# A nanobody against a DUF6894 family protein

The target is a DUF6894 family protein from Acetobacteraceae.

Target sequence: MPRFFFDIDDGETQSTDEEGTELLDGEAASREATSVLPEIARNRRLGGNRRDLTCDVRNGGGQVIFTTSLSQVGRWLKQPLQEVS

Starting nanobody, numbered sequentially along the chain: QVQLVETGGGLVQTGGSLRLSCKASGRTDDIFAMGWFRQAPGKERDFVAKIRWASGRTTYADSVKGRFTISRDNASNMVYLLMNNLKPEDTAVYYCAAHVSFTFLSTSEKAVDYWGQGTQVTVSS

Modelled complex:
């Protein structure tokens, strides 16, 4: 099976995939990239009230063939209450 | 910061079954995936199976598909490997593995962030 490489950027850290993953084809690789971003978002707190995650899929020739992103934006509509002891 | 402890290895006859368990402790909130590798004497450490922690999606090496089943219990931080229809070529030290970095899609041993100490599985003819 062909090998694909998943480079991930969470706005603070950029990870370059040097090992790669064997998958059926580029369509399978695109689905894999799309599925992984919510899993990363679940476990990561990004700076401020915004999360911007990007995954680029590279083929064996080093070409980026697919990119996907996930953005989460939160904001306060009222200031949080001051902590009371 | 993640510690992994395997249990369940042993001696079993060809065609038999074993269930390996791995308990994760420490900073387990960071885990993206857990899985199993194995190493026979004189051989490289080979991928066996992996489960993605959030989704439960599994990946298996071709040599074990249909015979081995990986599962997890998120509440107890446990991962299990049920090994059925064991063959002599399954004889190896089995290592629990954890991924806490973005490399958790990879099946390469180089992508593993934490290892257990290993448990011996011996399959006799």
């Amino acid at each position: 099976m062909p090998r694909f490489f998943f480079d991930i950027d969470d706005g603070e850290t950029q990870s370059t995939d040097e090992e790669g993953t064997e998958l059926l084809d580029g369509e399978a690789a695109s689905r894999e990239a799309t599925s992984v971003l919510p899993e990363i978002a679940r476990n990561r707190r990004l700076g401020g009230n915004r999360r911007d995650l990007t995954c680029d899929v590279r083929n064996g020739g080093g070409q980026v063939i697919f990119t996907t992103s996930l953005s989460q934006v939160g904001r306060w509509l009222k200031q949080p209450l001051q902590e009371v002891s | 910061q993640v510690q992994l402890v395997e249990t369940g290895g042993g001696l079993v006859q060809t065609g038999g079954s074993l269930r390996l368990s791995c308990k994760a402790s420490g900073r387990t909130d960071d885990i993206f995936a857990m899985g199993w590798f194995r190493q026979a004497p004189g051989k490289e450490r080979d991928f066996v199976a992996k489960i993605r922690w959030a989704s439960g999606r599994t990946t298996y090496a071709d040599s074990v598909k249909g015979r081995f089943t990986i599962s997890r219990d998120n509440a107890s931080n446990m991962v299990y490997l049920l090994m059925n229809n064991l063959k002599p070529e399954d004889t190896a030290v089995y290592y629990c593995a954890a991924h806490v970095s973005f490399t958790f899609l990879s099946t390469s041993e180089k992508a593993v962030d934490y290892w257990g100490q290993g448990t011996q599985v011996t399959v006799s003819s």

Every structure and binding outcome here is a computed estimate, not a measurement.

## CDR1, CDR3 and the area around the target's I40

Were the binder to carry F32L+F102Y, how would it fare against the starting design? Likely better. In CDR3, Y102 keeps phenylalanine's packing against the target's I8, D10, S15 and I40, and its hydroxyl adds a hydrogen bond to D10. In CDR1, the smaller L32 leaves the target's I40 but stays against N43 and R44, while the binder's D30 gains a salt bridge and a backbone hydrogen bond to R44. Neither change can be credited alone, and the pair becomes the baseline.

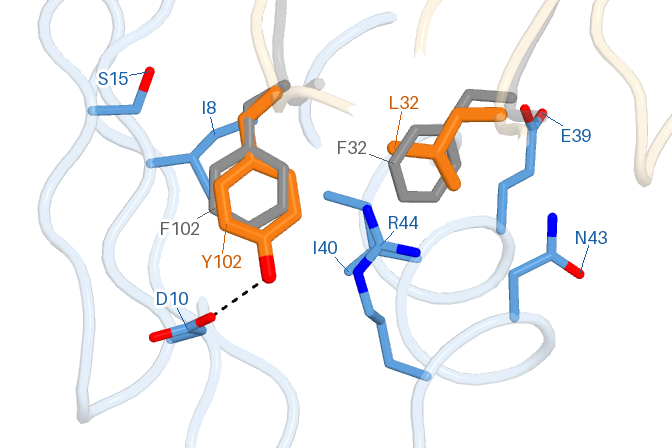
F102Y+F32L near the target's I8, D10, I40, N43 and R44, with old side chains gray, new ones orange and target residues blue. In every panel, a dashed line is a polar contact in that particular model; the discussion ignores those that don't recur across predictions.

Does binding survive T103H intact? Yes, it is predicted to be about the same. The CDR3 threonine only grazes the target's S15, whereas histidine hydrogen-bonds to it. The binder's S108 hydrogen bond and K110 packing with the target's E19 are lost, which may cancel the benefit. The baseline stays.

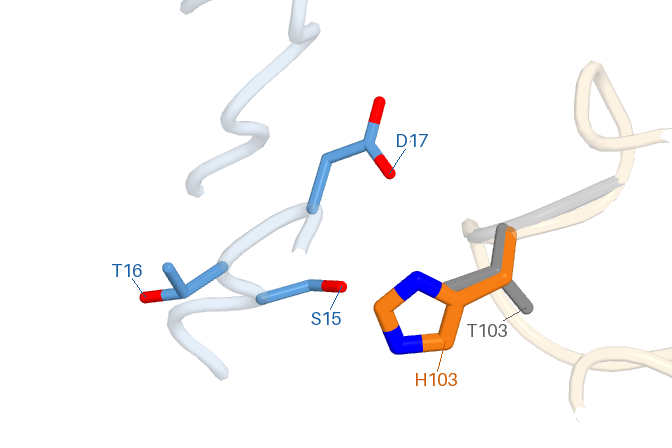
T103H beside the target's S15, T16 and D17.

How does the Y102W variant compare with the baseline? It is predicted to fare far worse, with no reliable placement on the target. Tryptophan is bulkier and lacks the hydroxyl that reaches the target's D10, so the site between I8 and I40 may suit only a smaller ring. Y102 stays.

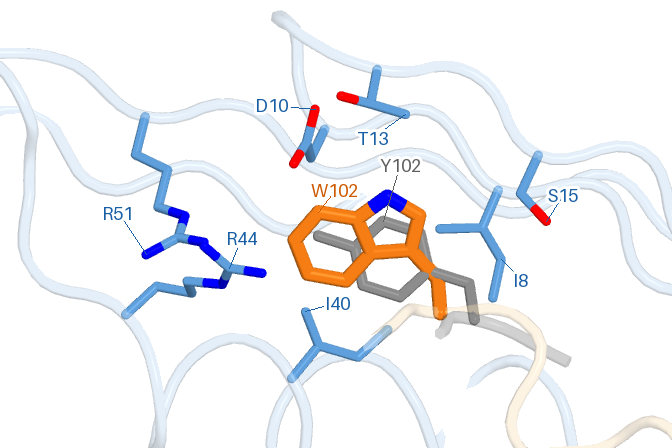
Y102W among the target's I8, D10, S15 and I40.

Does I31K+R57L+Y102E+S108R weaken the interaction? Yes, severely in the prediction, and the set is dropped. No trustworthy complex emerges. R57L removes a CDR2 hydrogen bond to the target's S35, S108R replaces a small partner of E19, and I31K adds charge where the backbone bonds to N43. Y102E would put an acid beside the target's D10 and greasy I8, a plausible but unisolated cause.

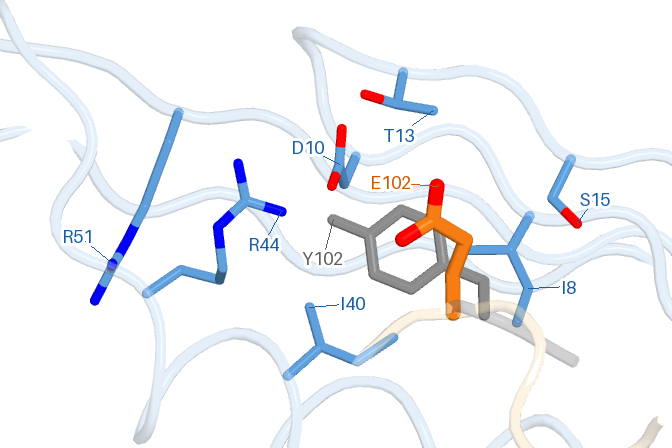
Y102E near the target's I8, D10, S15 and I40.

Is the I31V variant worse at binding than the baseline? No, it is predicted to be equivalent. This CDR1 position hydrogen-bonds to the target's N43 through its backbone, which valine does just as isoleucine does. The baseline keeps I31.

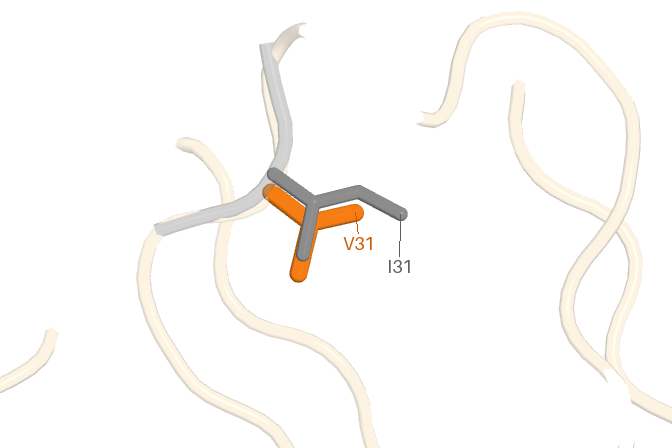
I31V, with no target residue close enough to be drawn.

## The target's E19 loop and the helical face opposite CDR2

With S106T in CDR3, how would the binder fare? Likely better. Serine only brushes the target's E19, G20 and T21, while threonine packs against E19 and hydrogen-bonds to the G20 backbone. Its extra methyl may fill space and orient the hydroxyl. The binder's T103 also settles against the target's D17, although D30 loses its salt bridge to R44. T106 joins the baseline.

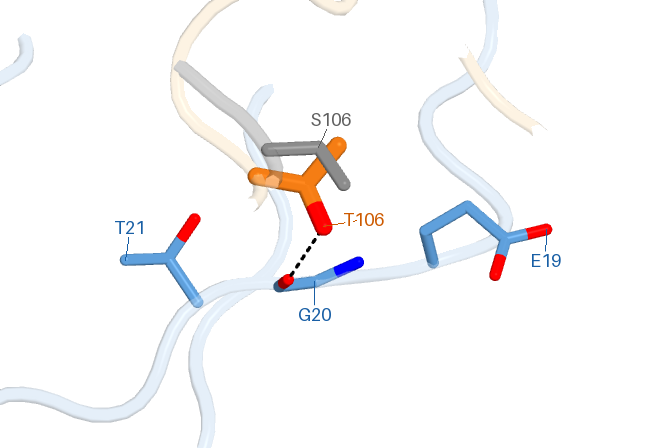
S106T beside the target's E19, G20 and T21.

Does binding hold up under R52K+Y102M? No, it is predicted to weaken greatly, and the binder cannot be placed with confidence. In CDR2, R52 forms salt bridges with the target's E32 and E39 and a hydrogen bond with S35. Lysine keeps the charge but lacks arginine's broad, forked tip. Methionine gives up Y102's ring and its bond to the target's D10. Either could be responsible, and neither is kept.

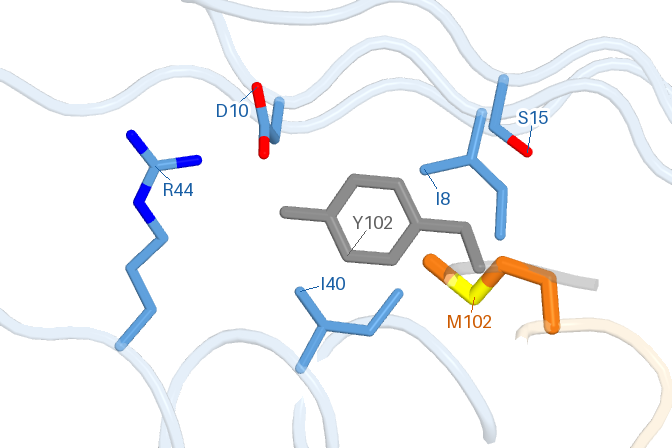
Y102M near the target's I8, D10, S15, I40 and R44.

How does A54E+S55F+V100N+T103H fare against the baseline? It is predicted to fare better, and all four changes carry forward. In CDR2, A54 touches the target's E39 and makes a backbone hydrogen bond to R42. E54 reaches further, adding a salt bridge to R42 and a hydrogen bond to N43. F55 trades serine's hydrogen bond to E39 for packing across P38, E39 and R42.

In CDR3, N100 retains valine's backbone bond to the target's R44, and H103 exchanges packing on D17 for hydrogen bonds to S15 and the T16 backbone. The binder's L32 also regains the target's I40, while R52 lets go of S35. T103H alone was neutral on an earlier baseline, so the richer CDR2 contacts are an appealing explanation, but no single change is isolated.

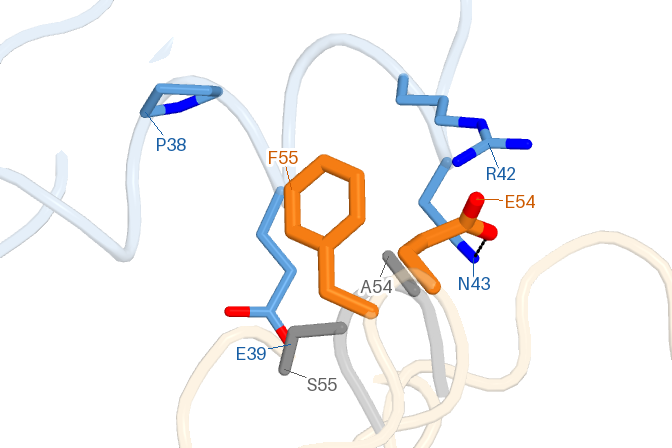
A54E+S55F against the target's P38, E39, R42 and N43.

Does K110Y loosen the complex? No, the modelled interaction is essentially unaffected. The CDR3 lysine rests on the target's E19, which tyrosine hardly reaches, and the binder's D30 stops packing on R44. These contacts seem to matter little. The baseline keeps K110.

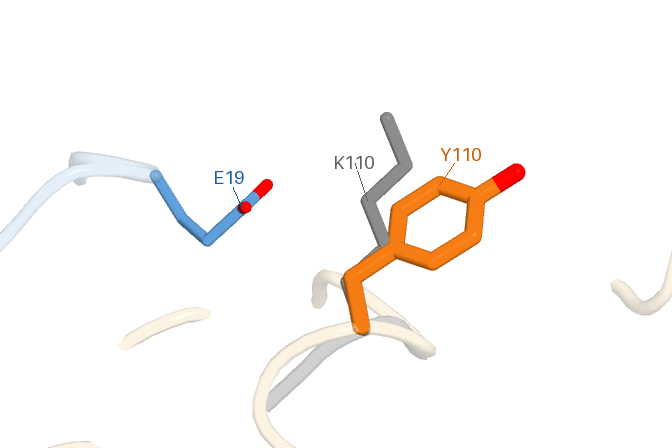
K110Y near the target's E19.

Is D29F+T106F a worse binder than the baseline? Yes, it is predicted to be far worse, with no dependable binding position. D29 in CDR1 only skims the target's N43. Phenylalanine at 106 cannot make threonine's hydrogen bond to the target's G20 and may crowd that loop, though D29F could also contribute. Both are discarded.

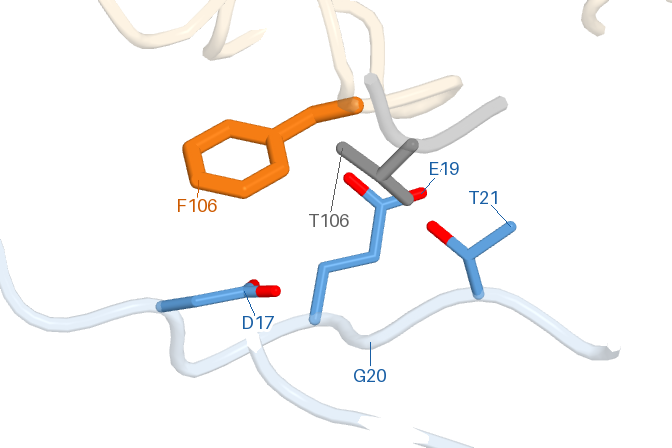
T106F beside the target's D17, E19, G20 and T21.

## The target's V36 patch and its polar surroundings

Were the binder to carry L105M, how would it do? Likely far worse, as the model finds no convincing complex. L105 in CDR3 lies against the target's F6 on a strand and E32 and V36 on a helix. Methionine is also hydrophobic, so the loss suggests that leucine's branched shape matters. L105 remains.

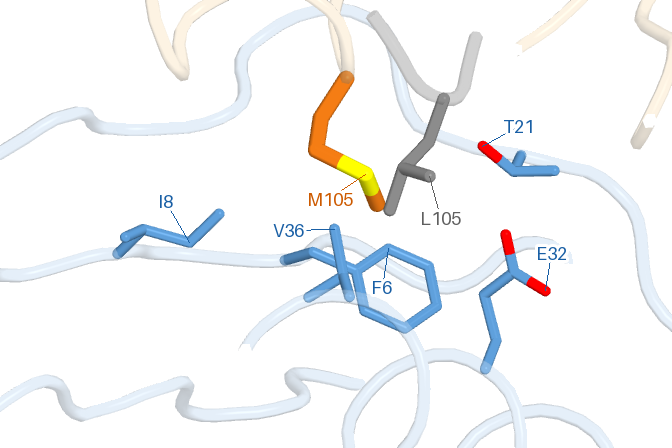
L105M among the target's F6, I8, T21, E32 and V36.

Does binding come through D30S+E54L+F55S+T106S intact? No, it is predicted to weaken sharply. S30 keeps the backbone bond to the target's R44 but loses the packing and salt bridge that D30 has in this baseline. L54 still packs on the target's E39 and R42 but forfeits the R42 salt bridge and the N43 hydrogen bond. S55 swaps broad packing for a hydrogen bond to E39, and S106 slips back from E19 and G20, undoing an earlier gain. New hydrogen bonds from the binder's D29 and R52 apparently cannot compensate. The baseline stands, with the blame undivided.

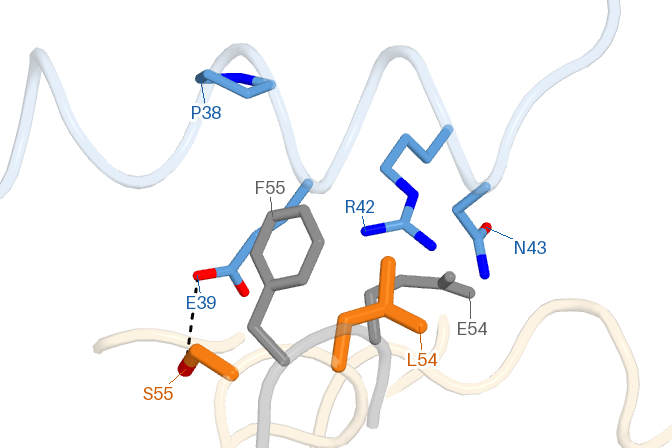
E54L+F55S against the target's P38, E39, R42 and N43.

How does L32H in the binder compare with the baseline? It is predicted to fare far worse, and its placement is uncertain. Leucine lies against the target's I40 and N43. Since phenylalanine also packs here in the starting design, histidine's polarity is a likelier problem than its ring. L32 stays.

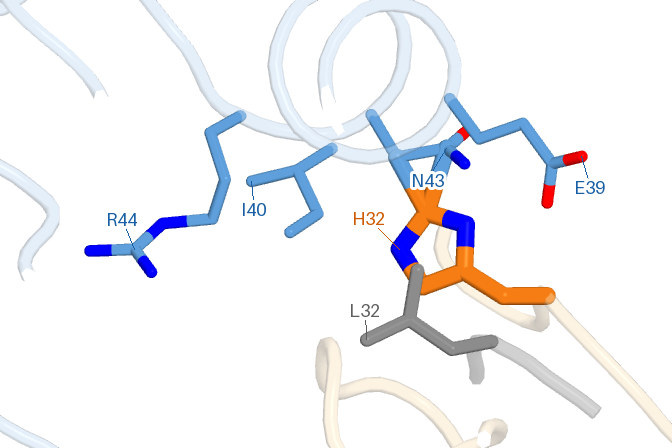
L32H near the target's E39, I40, N43 and R44.

Does F104L weaken the interaction? Yes, it is predicted to. In CDR3, phenylalanine spans the target's V36, E39 and I40, while leucine misses I40. The binder's L32 also loses I40, L105 leaves V36 and R52 loses its E32 salt bridge, despite new packing by H103 on D17 and L105 on T21. The larger ring may brace its neighbors, and it is retained.

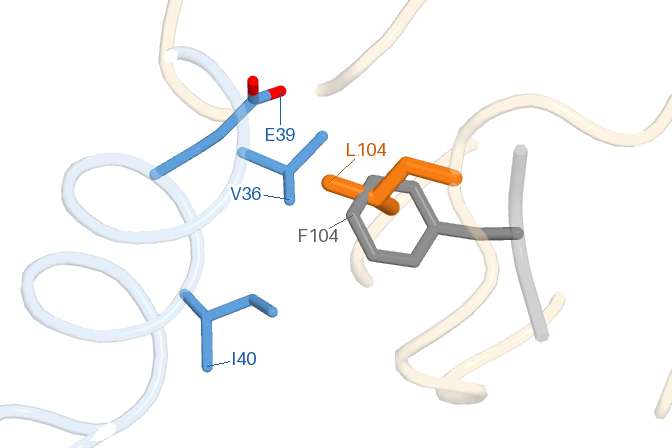
F104L against the target's V36, E39 and I40.

Is the R52Q variant worse at binding? Yes, far worse in the prediction, which yields no credible arrangement. Glutamine is shorter and neutral, so it cannot replace arginine's salt bridges to the target's E32 and E39. This change stands alone, suggesting that R52 is an anchor. It stays in the baseline.

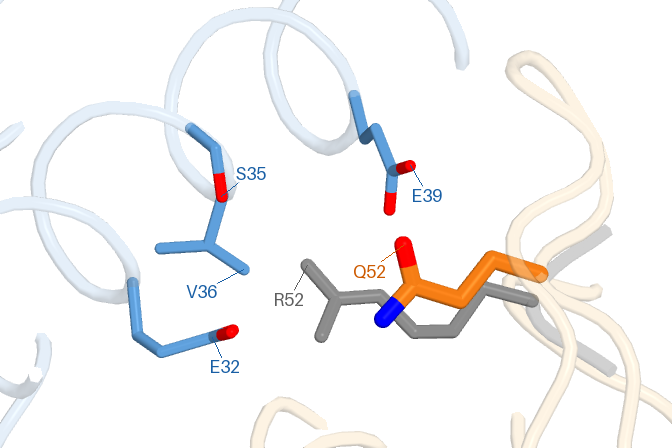
R52Q near the target's E32, S35, V36 and E39.

How would the binder fare with Y102L+F104N+L105N+S108K? Likely far worse, with no well-defined complex. L102 lacks the hydroxyl that bonds to the target's D10, the asparagines put polar groups where F104 and L105 cover F6, V36 and I40, and K108 replaces the serine bonded to E19. Losing so much hydrophobic packing is a likely cause, though the changes cannot be separated. None is kept.

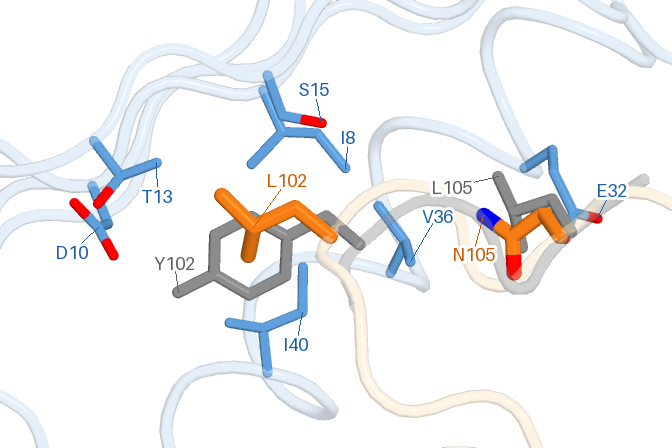
Y102L+L105N, laid onto the earlier design's pose, near the target's I8, D10, V36 and I40.

## What the target asks of a binder

The best design comes from the A54E+S55F+V100N+T103H round and also carries F32L+F102Y+S106T. It is predicted to bind far better than the start, with a confidently modelled interface.

Final sequence: QVQLVETGGGLVQTGGSLRLSCKASGRTDDILAMGWFRQAPGKERDFVAKIRWEFGRTTYADSVKGRFTISRDNASNMVYLLMNNLKPEDTAVYYCAAHNSYHFLTTSEKAVDYWGQGTQVTVSS

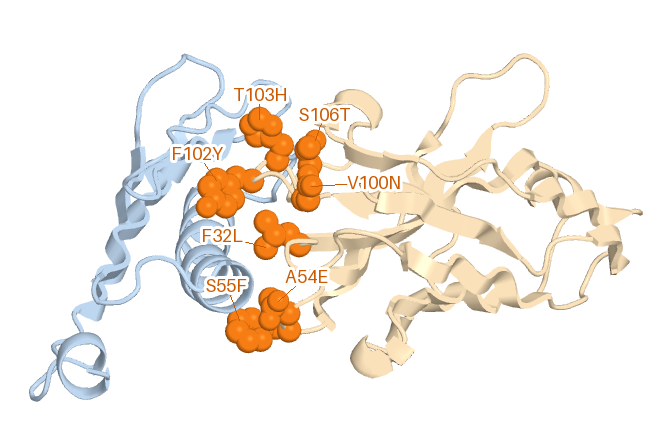
The whole final complex, with the target pale blue, the binder pale orange and side chains that differ from the start as orange spheres.

The predictions favor a closely fitted hydrophobic center over the target's F6, I8, V36 and I40. The binder supplies it with tyrosine at 102, which also bonds to D10, phenylalanine at 104, leucine at 105 and a nonpolar residue at 32. Around it, they favor arginine at 52 between the target's E32 and E39, and a small hydroxyl-bearing threonine at 106 against E19 and G20. Acids at 30 and 54, facing the target's R44 and R42, and an aromatic ring at 55 also belong to the best design, though their support comes only from grouped changes.

Binder positions 31, 103 and 110 each tolerate the one substitution tried there alone. The predictions argue against extra bulk at 102, a smaller side chain at 104, methionine at 105, histidine at 32 and removing the charge at 52.